# Varying a minibinder against fluoroacetyl-CoA thioesterase

The target is fluoroacetyl-CoA thioesterase from Pseudomonadota.

Target sequence: MTSDLKPGRRHLQTLRVDDTLTVPAMTPAFAGFGDMPPVFATAFMVGFIEWACIEALRPFLGSHERTVGTHVDVSHVAATPVGMTVTADVELVAVEGRKLRFKVSCRDETGPIGEGFHERAVIDHDKFMARVLAKSGQAGPSPQ

Starting binder: MTNDERARLVAAKVAALPGRYGVNLSLRVDYGDGRATYLLEVDTDDPALRRRVKRLFFEFVARV

In silico complex, binder last:
């Protein structure tokens, strides 16, 4: 992580909502979602916000560094239909060692749909995966 | 105009362009040296459309 990563870094990302980003689209993992409204899913709004934060950070990380999400506190207060574009607007507001805090908001074409905060931690990928796999007794992530 | 007011206008423009031209946008904003620096990516493989969207965006930010 470079010393150039400071509060005030901001990223805007757009995404067109398609059928793969709706609540029913999670049915392979969450069987009870099949009959839910086919609108932009809260889980995918969270993932979209995470993606915007990841892209904001990418220029400041070393090749072996990644970030992992450690906290999500966001509202989702309006539904967005398939075919609309959503926009994530994320701003880095605190850097405390490897801990990063973002102020985040999301809008669709008609107005705000969510806002709040997101935290991420900078990690070394290989060290992180070694600790994760140690929980299960599995070999590290080196199978390419 | 304040940096916050400028950022709001830029965000509104970024929100408006995708629907009009059917493209997704990625915009990084850096506030170094008291000025905003913009890096805009337009998610299309059509170079004429990319140029048109970039031109409209950067003409807008030159005015604010």
């Amino acid at each position: 992580m470079t010393s150039d990563l400071k509060p005030g870094r901001r990223h805007l990302q757009t995404l067109r909502v398609d059928d793969t980003l709706t609540v029913p689209a999670m049915t392979p993992a969450f069987a009870g979602f099949g009959d839910m409204p086919p609108v932009f899913a809260t889980a995918f709004m969270v993932g979209f916000i995470e993606w915007a934060c990841i892209e904001a950070l990418r220029p400041f990380l070393g090749s072996h560094e990644r970030t992992v999400g450690t906290h999500v506190d966001v509202s989702h207060v309006a539904a967005t239909p398939v075919g609309m574009t959503v926009t994530a607007d994320v701003e880095l507001v605190a850097v405390e060692g490897r801990k990063l805090r973002f102020k985040v908001s999301c809008r669709d074409e008609t107005g705000p749909i969510g806002e709040g905060f997101h935290e991420r931690a900078v990690i070394d990928h290989d060290k992180f995966m070694a600790r994760v796999l140690a929980k299960s007794g599995q070999a590290g992530p080196s199978p390419q | 105009m304040t940096n916050d007011e400028r950022a709001r206008l830029v965000a509104a423009k970024v929100a408006a362009l995708p629907g009009r031209y059917g493209v997704n946008l990625s915009l990084r904003v850096d506030y170094g040296d008291g000025r905003a620096t913009y890096l805009l990516e337009v998610d299309t493989d059509d170079p004429a459309l990319r140029r048109r969207v970039k031109r409209l965006f950067f003409e807008f930010v030159a005015r604010v």

Every structure and change in binding described here is a computational prediction, not a measurement.

## R to I at position 28, Y to N at position 31

What happens when the binder's first strand trades R28 for isoleucine and Y31 for asparagine? Predicted affinity is lower than for the starting design, which remains the incumbent, the best design so far. A positive charge and an aromatic ring disappear together, but neither design can be placed reliably on the target, so no particular contact can be blamed.

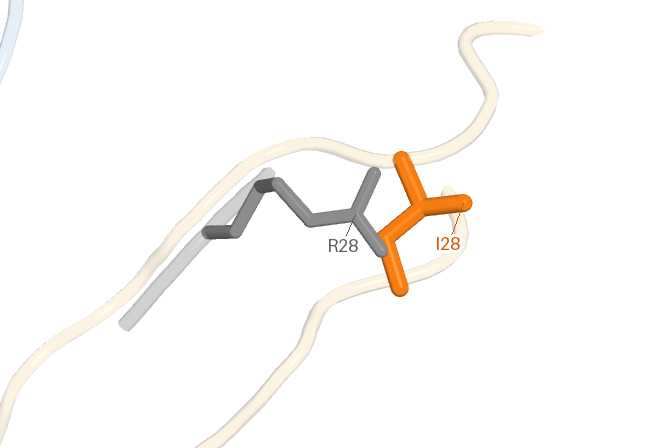
R to I at binder position 28 (old side chain gray, new orange), with the old binder overlaid on the new pose and no target residue, blue in these close-ups, near enough to draw. Each close-up shows one of several predicted models, with close polar atoms joined by dashes; the description keeps to bonds found in a majority of the models.

## L to F at position 27

Does an aromatic ring suit the place of L27 on the same strand? The mutant is a poorer predicted binder. Phenylalanine keeps the site hydrophobic while adding bulk, but the binding geometry is uncertain before and after, leaving the cause open.

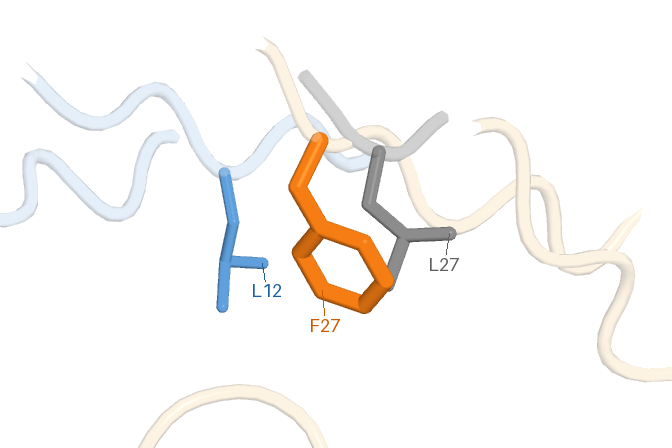
L to F at binder position 27, beside target L12.

## V to Q at position 14

How does glutamine fare in place of V14 in the binder's first helix? It is expected to reduce affinity. A compact nonpolar side chain becomes longer and polar, though neither design offers dependable contacts to explain the result.

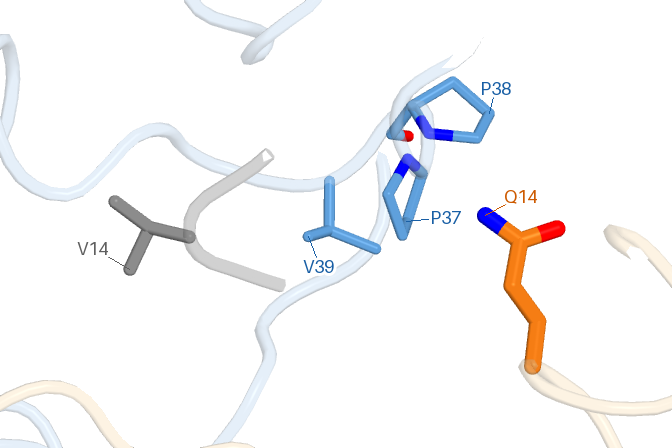
V to Q at binder position 14, with target P37, P38 and V39 and the old binder overlaid on the new pose.

## L to H at position 27

What about histidine for the binder's L27? The predicted effect is negative. A polar ring may pack less well than leucine, but that is an inference from chemistry alone, since the binder's placement stays unresolved.

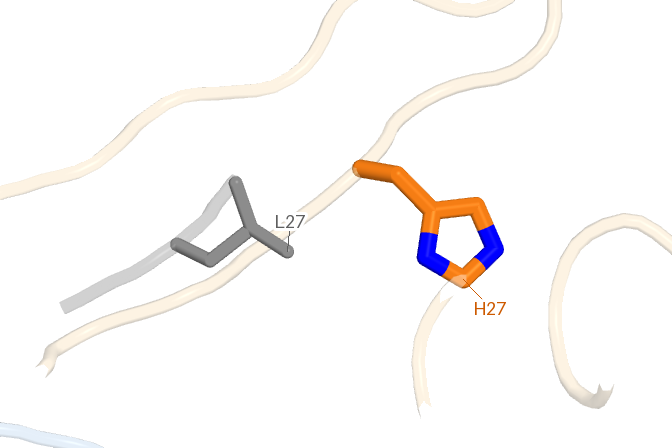
L to H at binder position 27, with the old binder overlaid on the new pose and no target residue in range.

## D to F at position 30

Does exchanging the binder's D30 for phenylalanine matter? Predicted affinity is about the same, and the incumbent stays. This strand position goes from a small acid to a large hydrophobic ring, and neither version settles convincingly on the target.

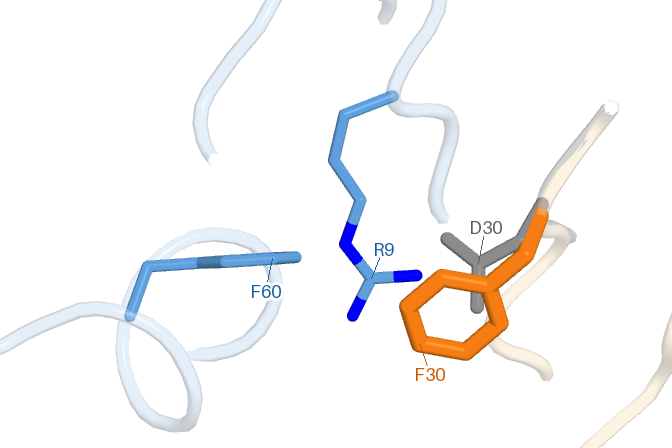
D to F at binder position 30, with target R9 and F60.

## L to Y at position 25, L to F at position 27

What if the binder's L25 becomes tyrosine while L27 becomes phenylalanine? This mutant is predicted to bind more weakly. Residues two apart on a strand usually face the same way, so the rings might crowd each other, though there is no trustworthy complex in which to check.

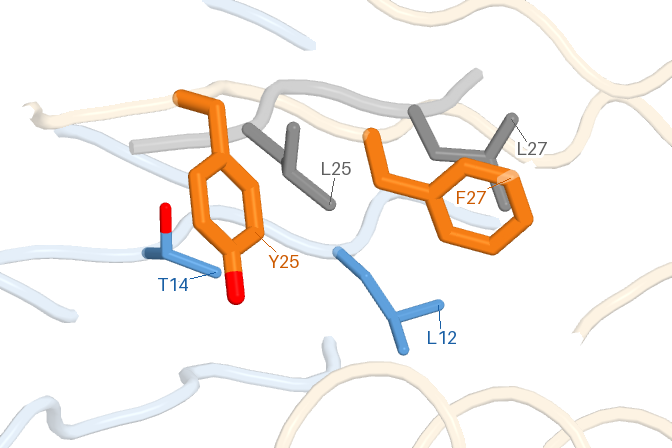
L to Y at binder position 25 and L to F at 27, with target L12 and T14.

## L to N at position 27

Can asparagine stand in for the binder's L27? Predicted affinity is lower. The two are similar in size, which suggests that leucine's hydrophobic character or exact shape matters, but the contacts are too uncertain to confirm it.

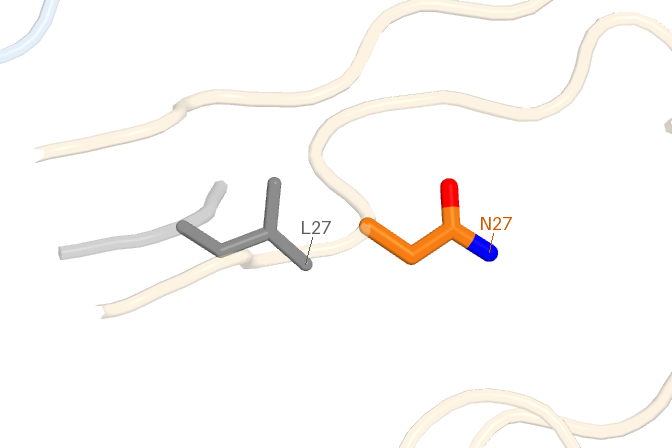
L to N at binder position 27, with the old binder overlaid on the new pose and no target residue nearby.

## L to F at position 25

How does the binder's strand take phenylalanine in place of L25? The substitution is expected to reduce affinity. Added hydrophobic bulk brings no well-defined binding mode, and the reason for the loss is unclear.

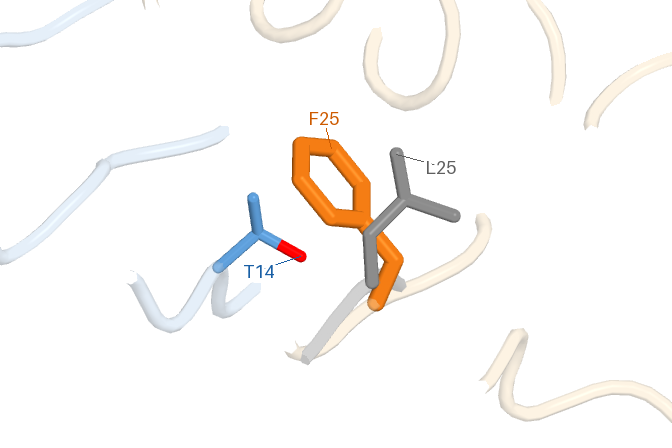
L to F at binder position 25, beside target T14.

## L to F at position 27, R to M at position 28

What comes of pairing phenylalanine at binder position 27 with methionine at 28? The result is a poorer predicted binder, again with no reliable placement. The phenylalanine is unfavorable alone, and swapping the neighboring arginine for an uncharged chain does not rescue it.

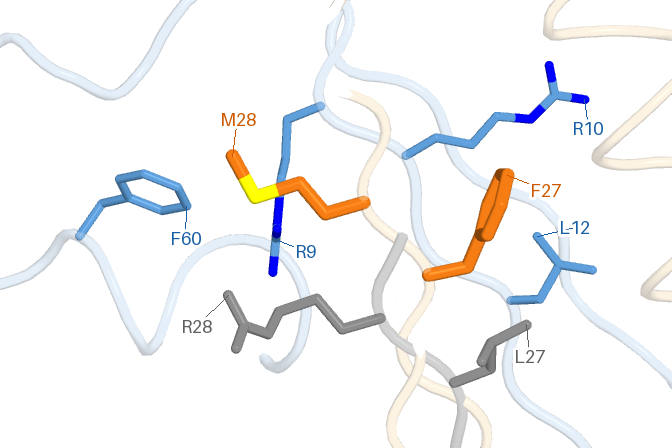
L to F at binder position 27 and R to M at 28, with target R9, R10, L12 and F60 and the old binder overlaid on the new pose.

## L to E at position 27

Does negatively charged glutamate suit binder position 27? The mutant is predicted to bind more weakly. There are no firm contacts to interpret, but aromatic, polar and acidic replacements all trail leucine, suggesting a preference for its branched, nonpolar shape.

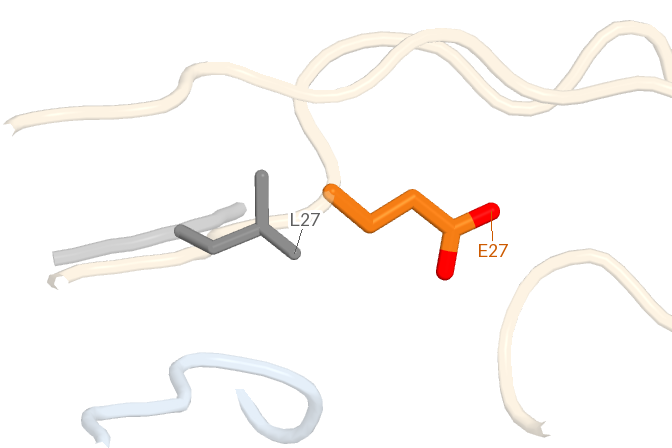
L to E at binder position 27, with the old binder overlaid on the new pose and no target residue close enough to show.

## A to H at position 7

What does histidine do in place of A7 in the binder's first helix? Predicted affinity is far higher, and this mutant becomes the incumbent.

Where the alanine design has no settled position, this one has a defined interface. Binder H7 hydrogen bonds to target R10 and D89 and rests against both, as well as target L12. Histidine's ring can both donate and accept hydrogen bonds, which alanine's methyl group cannot. That plausibly suits a patch of target sheet where a base, an acid and a hydrophobic residue meet.

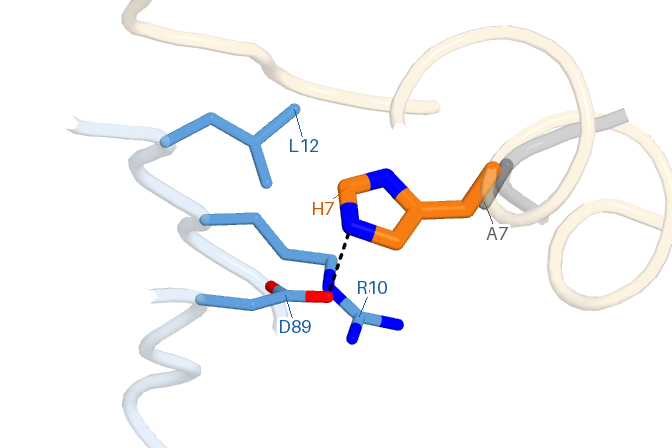
A to H at binder position 7, with target R10, L12 and D89.

## Y to P at position 31

How does proline compare with the binder's Y31? The predicted effect is strongly negative. The tyrosine lies against target R10, whereas the proline mutant can no longer be placed with confidence. Proline removes the aromatic ring, lacks a backbone NH and restricts the chain, so it may distort the strand as well.

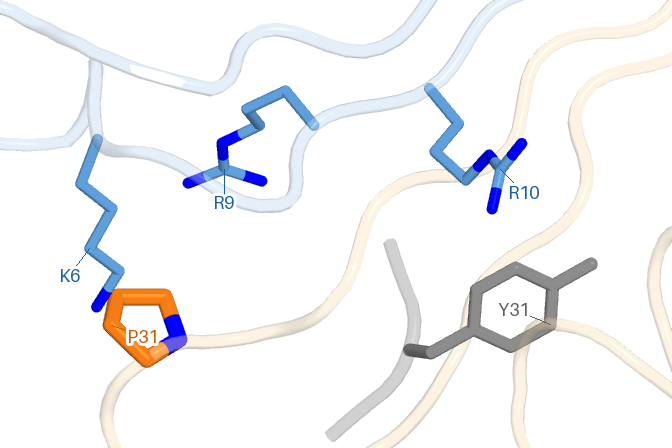
Y to P at binder position 31, overlaid on the earlier design's pose, with target K6, R9 and R10.

## R to W at position 28

What if the binder's R28 becomes tryptophan? The substitution is expected to enhance affinity, and it joins H7 in the incumbent.

Arginine hydrogen bonds to the backbone of target E55 and touches P59. Tryptophan keeps that bond and packs instead against target H11, E55 and A56, spanning a strand and a helix. Its broad ring probably fits this surface well enough to outweigh a lost hydrogen bond between binder S26 and target H11. The earlier isoleucine and methionine come with other substitutions and without H7, so they offer no clean comparison.

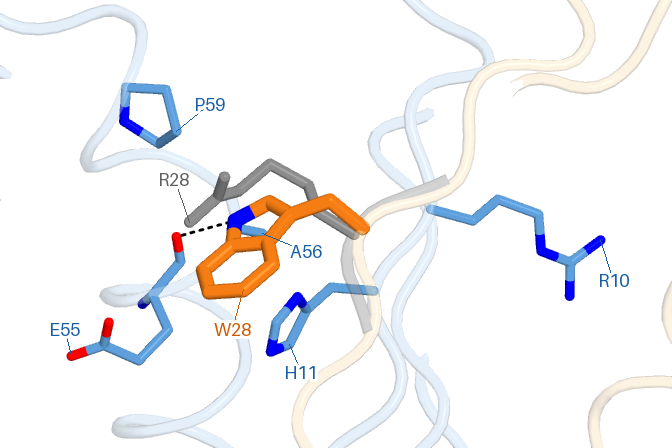
R to W at binder position 28, with target R10, H11, E55, A56 and P59.

## A to L at position 15, D to Q at position 30

How do leucine for the binder's A15 and glutamine for D30 work together? Predicted affinity is lower.

On the helix, alanine only grazes target T87 and R107, while leucine leans on T85. On the strand, glutamine touches target R9 and hydrogen bonds to it, but cannot make aspartate's salt bridge. Losing the charge pair may cost more than the leucine adds, although the two effects cannot be separated. The earlier neutral result for phenylalanine at 30 comes from a design with no established salt bridge to lose.

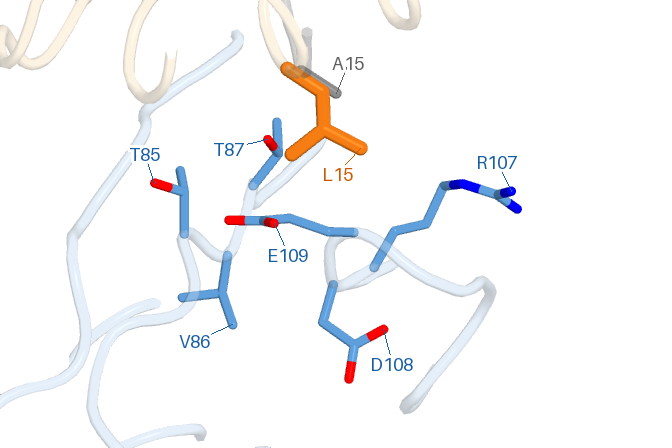
A to L at binder position 15, with target residues including T85, T87 and R107.

## V to E at position 14

What follows from putting glutamate in place of the binder's V14? The mutant is a far poorer predicted binder. Valine sits against target L12, and with glutamate the whole binding arrangement becomes uncertain. Burying a charge beside leucine is costly, and since glutamine also fares poorly, this helix position seems to prefer a compact nonpolar side chain.

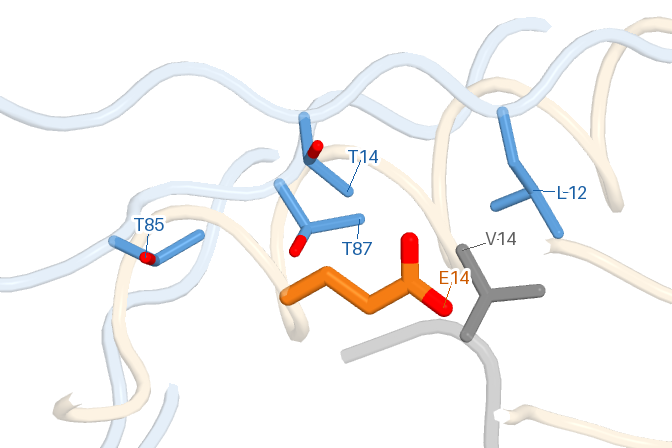
V to E at binder position 14, overlaid on the earlier design's pose, with target L12, T14, T85 and T87.

## L to M at position 27

Is methionine interchangeable with the binder's L27? It is expected to reduce affinity.

Both residues make backbone hydrogen bonds to target H11 and L12 and pack against L12. The differences lie elsewhere: binder H7 and A11 lose touch with target L12, while binder W28 gains a hydrogen bond to target H11 and binder V29 meets target R10. Leucine's branched shape may help seat the helix against the target, which would fit the losses with every other replacement here.

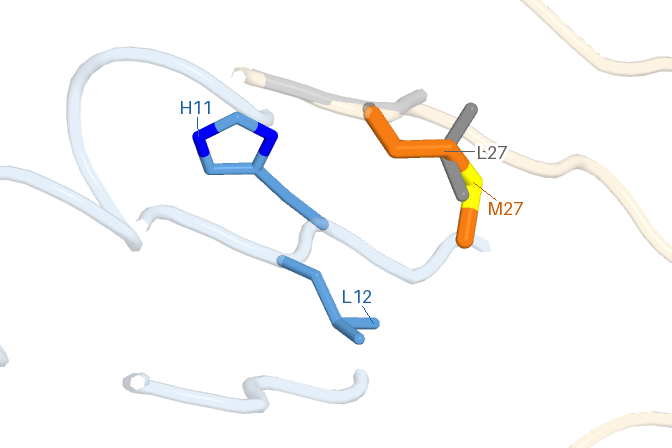
L to M at binder position 27, with target H11 and L12.

## P to S at position 18, G to I at position 19

What happens when the binder's first helix takes serine for P18 and isoleucine for G19? The mutant is predicted to bind more tightly, and both substitutions pass into the incumbent.

Proline rests on target T14 and T85, while serine stays against T14 and adds a hydrogen bond to it. Glycine hardly reaches target T85, whereas isoleucine packs against T85 and E109. A polar partner for threonine and a larger packing surface may together repay two losses: binder V14's contact with target L12, and binder N24's hydrogen bond to target T14. Neither substitution can be credited alone.

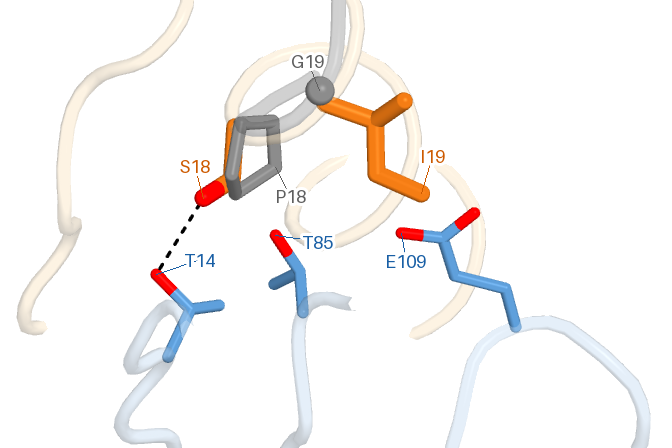
P to S at binder position 18 and G to I at 19, with target T14, T85 and E109.

## H to Y at position 7, W to H at position 28

How do different rings perform, with tyrosine for the binder's H7 and histidine for W28? Predicted affinity is far lower, and the incumbent stays.

Tyrosine touches target R10 and D89 and keeps the hydrogen bond to D89, but loses the bond to R10 and the contact with L12. At binder position 28, histidine reaches only target H11, giving up tryptophan's packing against R9 and E55 and its bond to the E55 backbone. Binder V14 regains target L12, evidently without making up the difference. Either substitution, or both, could drive the drop.

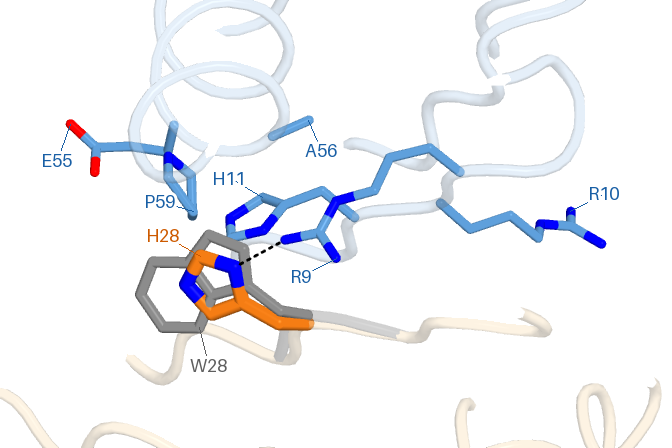
W to H at binder position 28, with target residues including R9, H11 and E55.

## What this target wants from a binder

The best design carries A to H at position 7, P to S at 18, G to I at 19 and R to W at 28. It is a far better predicted binder than the start, with a confidently modelled interface.

Final binder: MTNDERHRLVAAKVAALSIRYGVNLSLWVDYGDGRATYLLEVDTDDPALRRRVKRLFFEFVARV

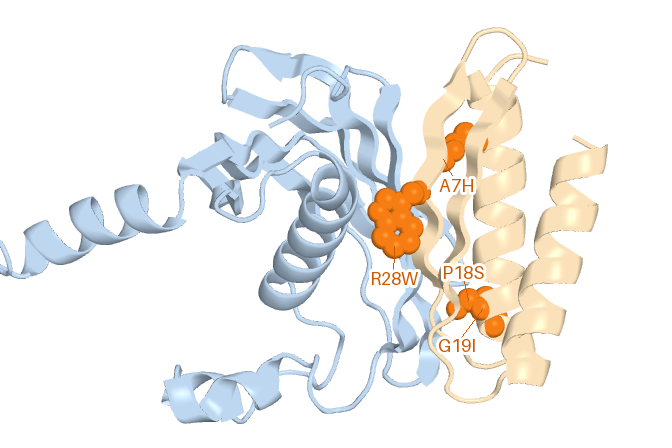
The final complex, with the target pale blue, the binder pale orange and side chains that differ from the start as orange spheres.

The predictions favor a binder strand that pairs with the target's sheet, with binder L25, L27 and V29 bonding backbone to backbone with target T14, L12 and R10. Along that strand they favor leucine at 25 and 27, and a broad ring that can donate a hydrogen bond, tryptophan, at 28. Tyrosine at 31 covers target R10, and an acid at 30 pairs with target R9, though the evidence for needing that charge is weaker.

On the binder's helix, the clearest preference is histidine at 7, linking target R10 and D89. The predictions also favor a compact nonpolar residue at 14, and serine at 18 together with isoleucine at 19, facing target T14, T85 and E109.

They argue against long polar or charged side chains at binder position 14, proline at 31, aromatic rings at 25, any tested replacement for L27, and the combination of tyrosine at 7 with histidine at 28.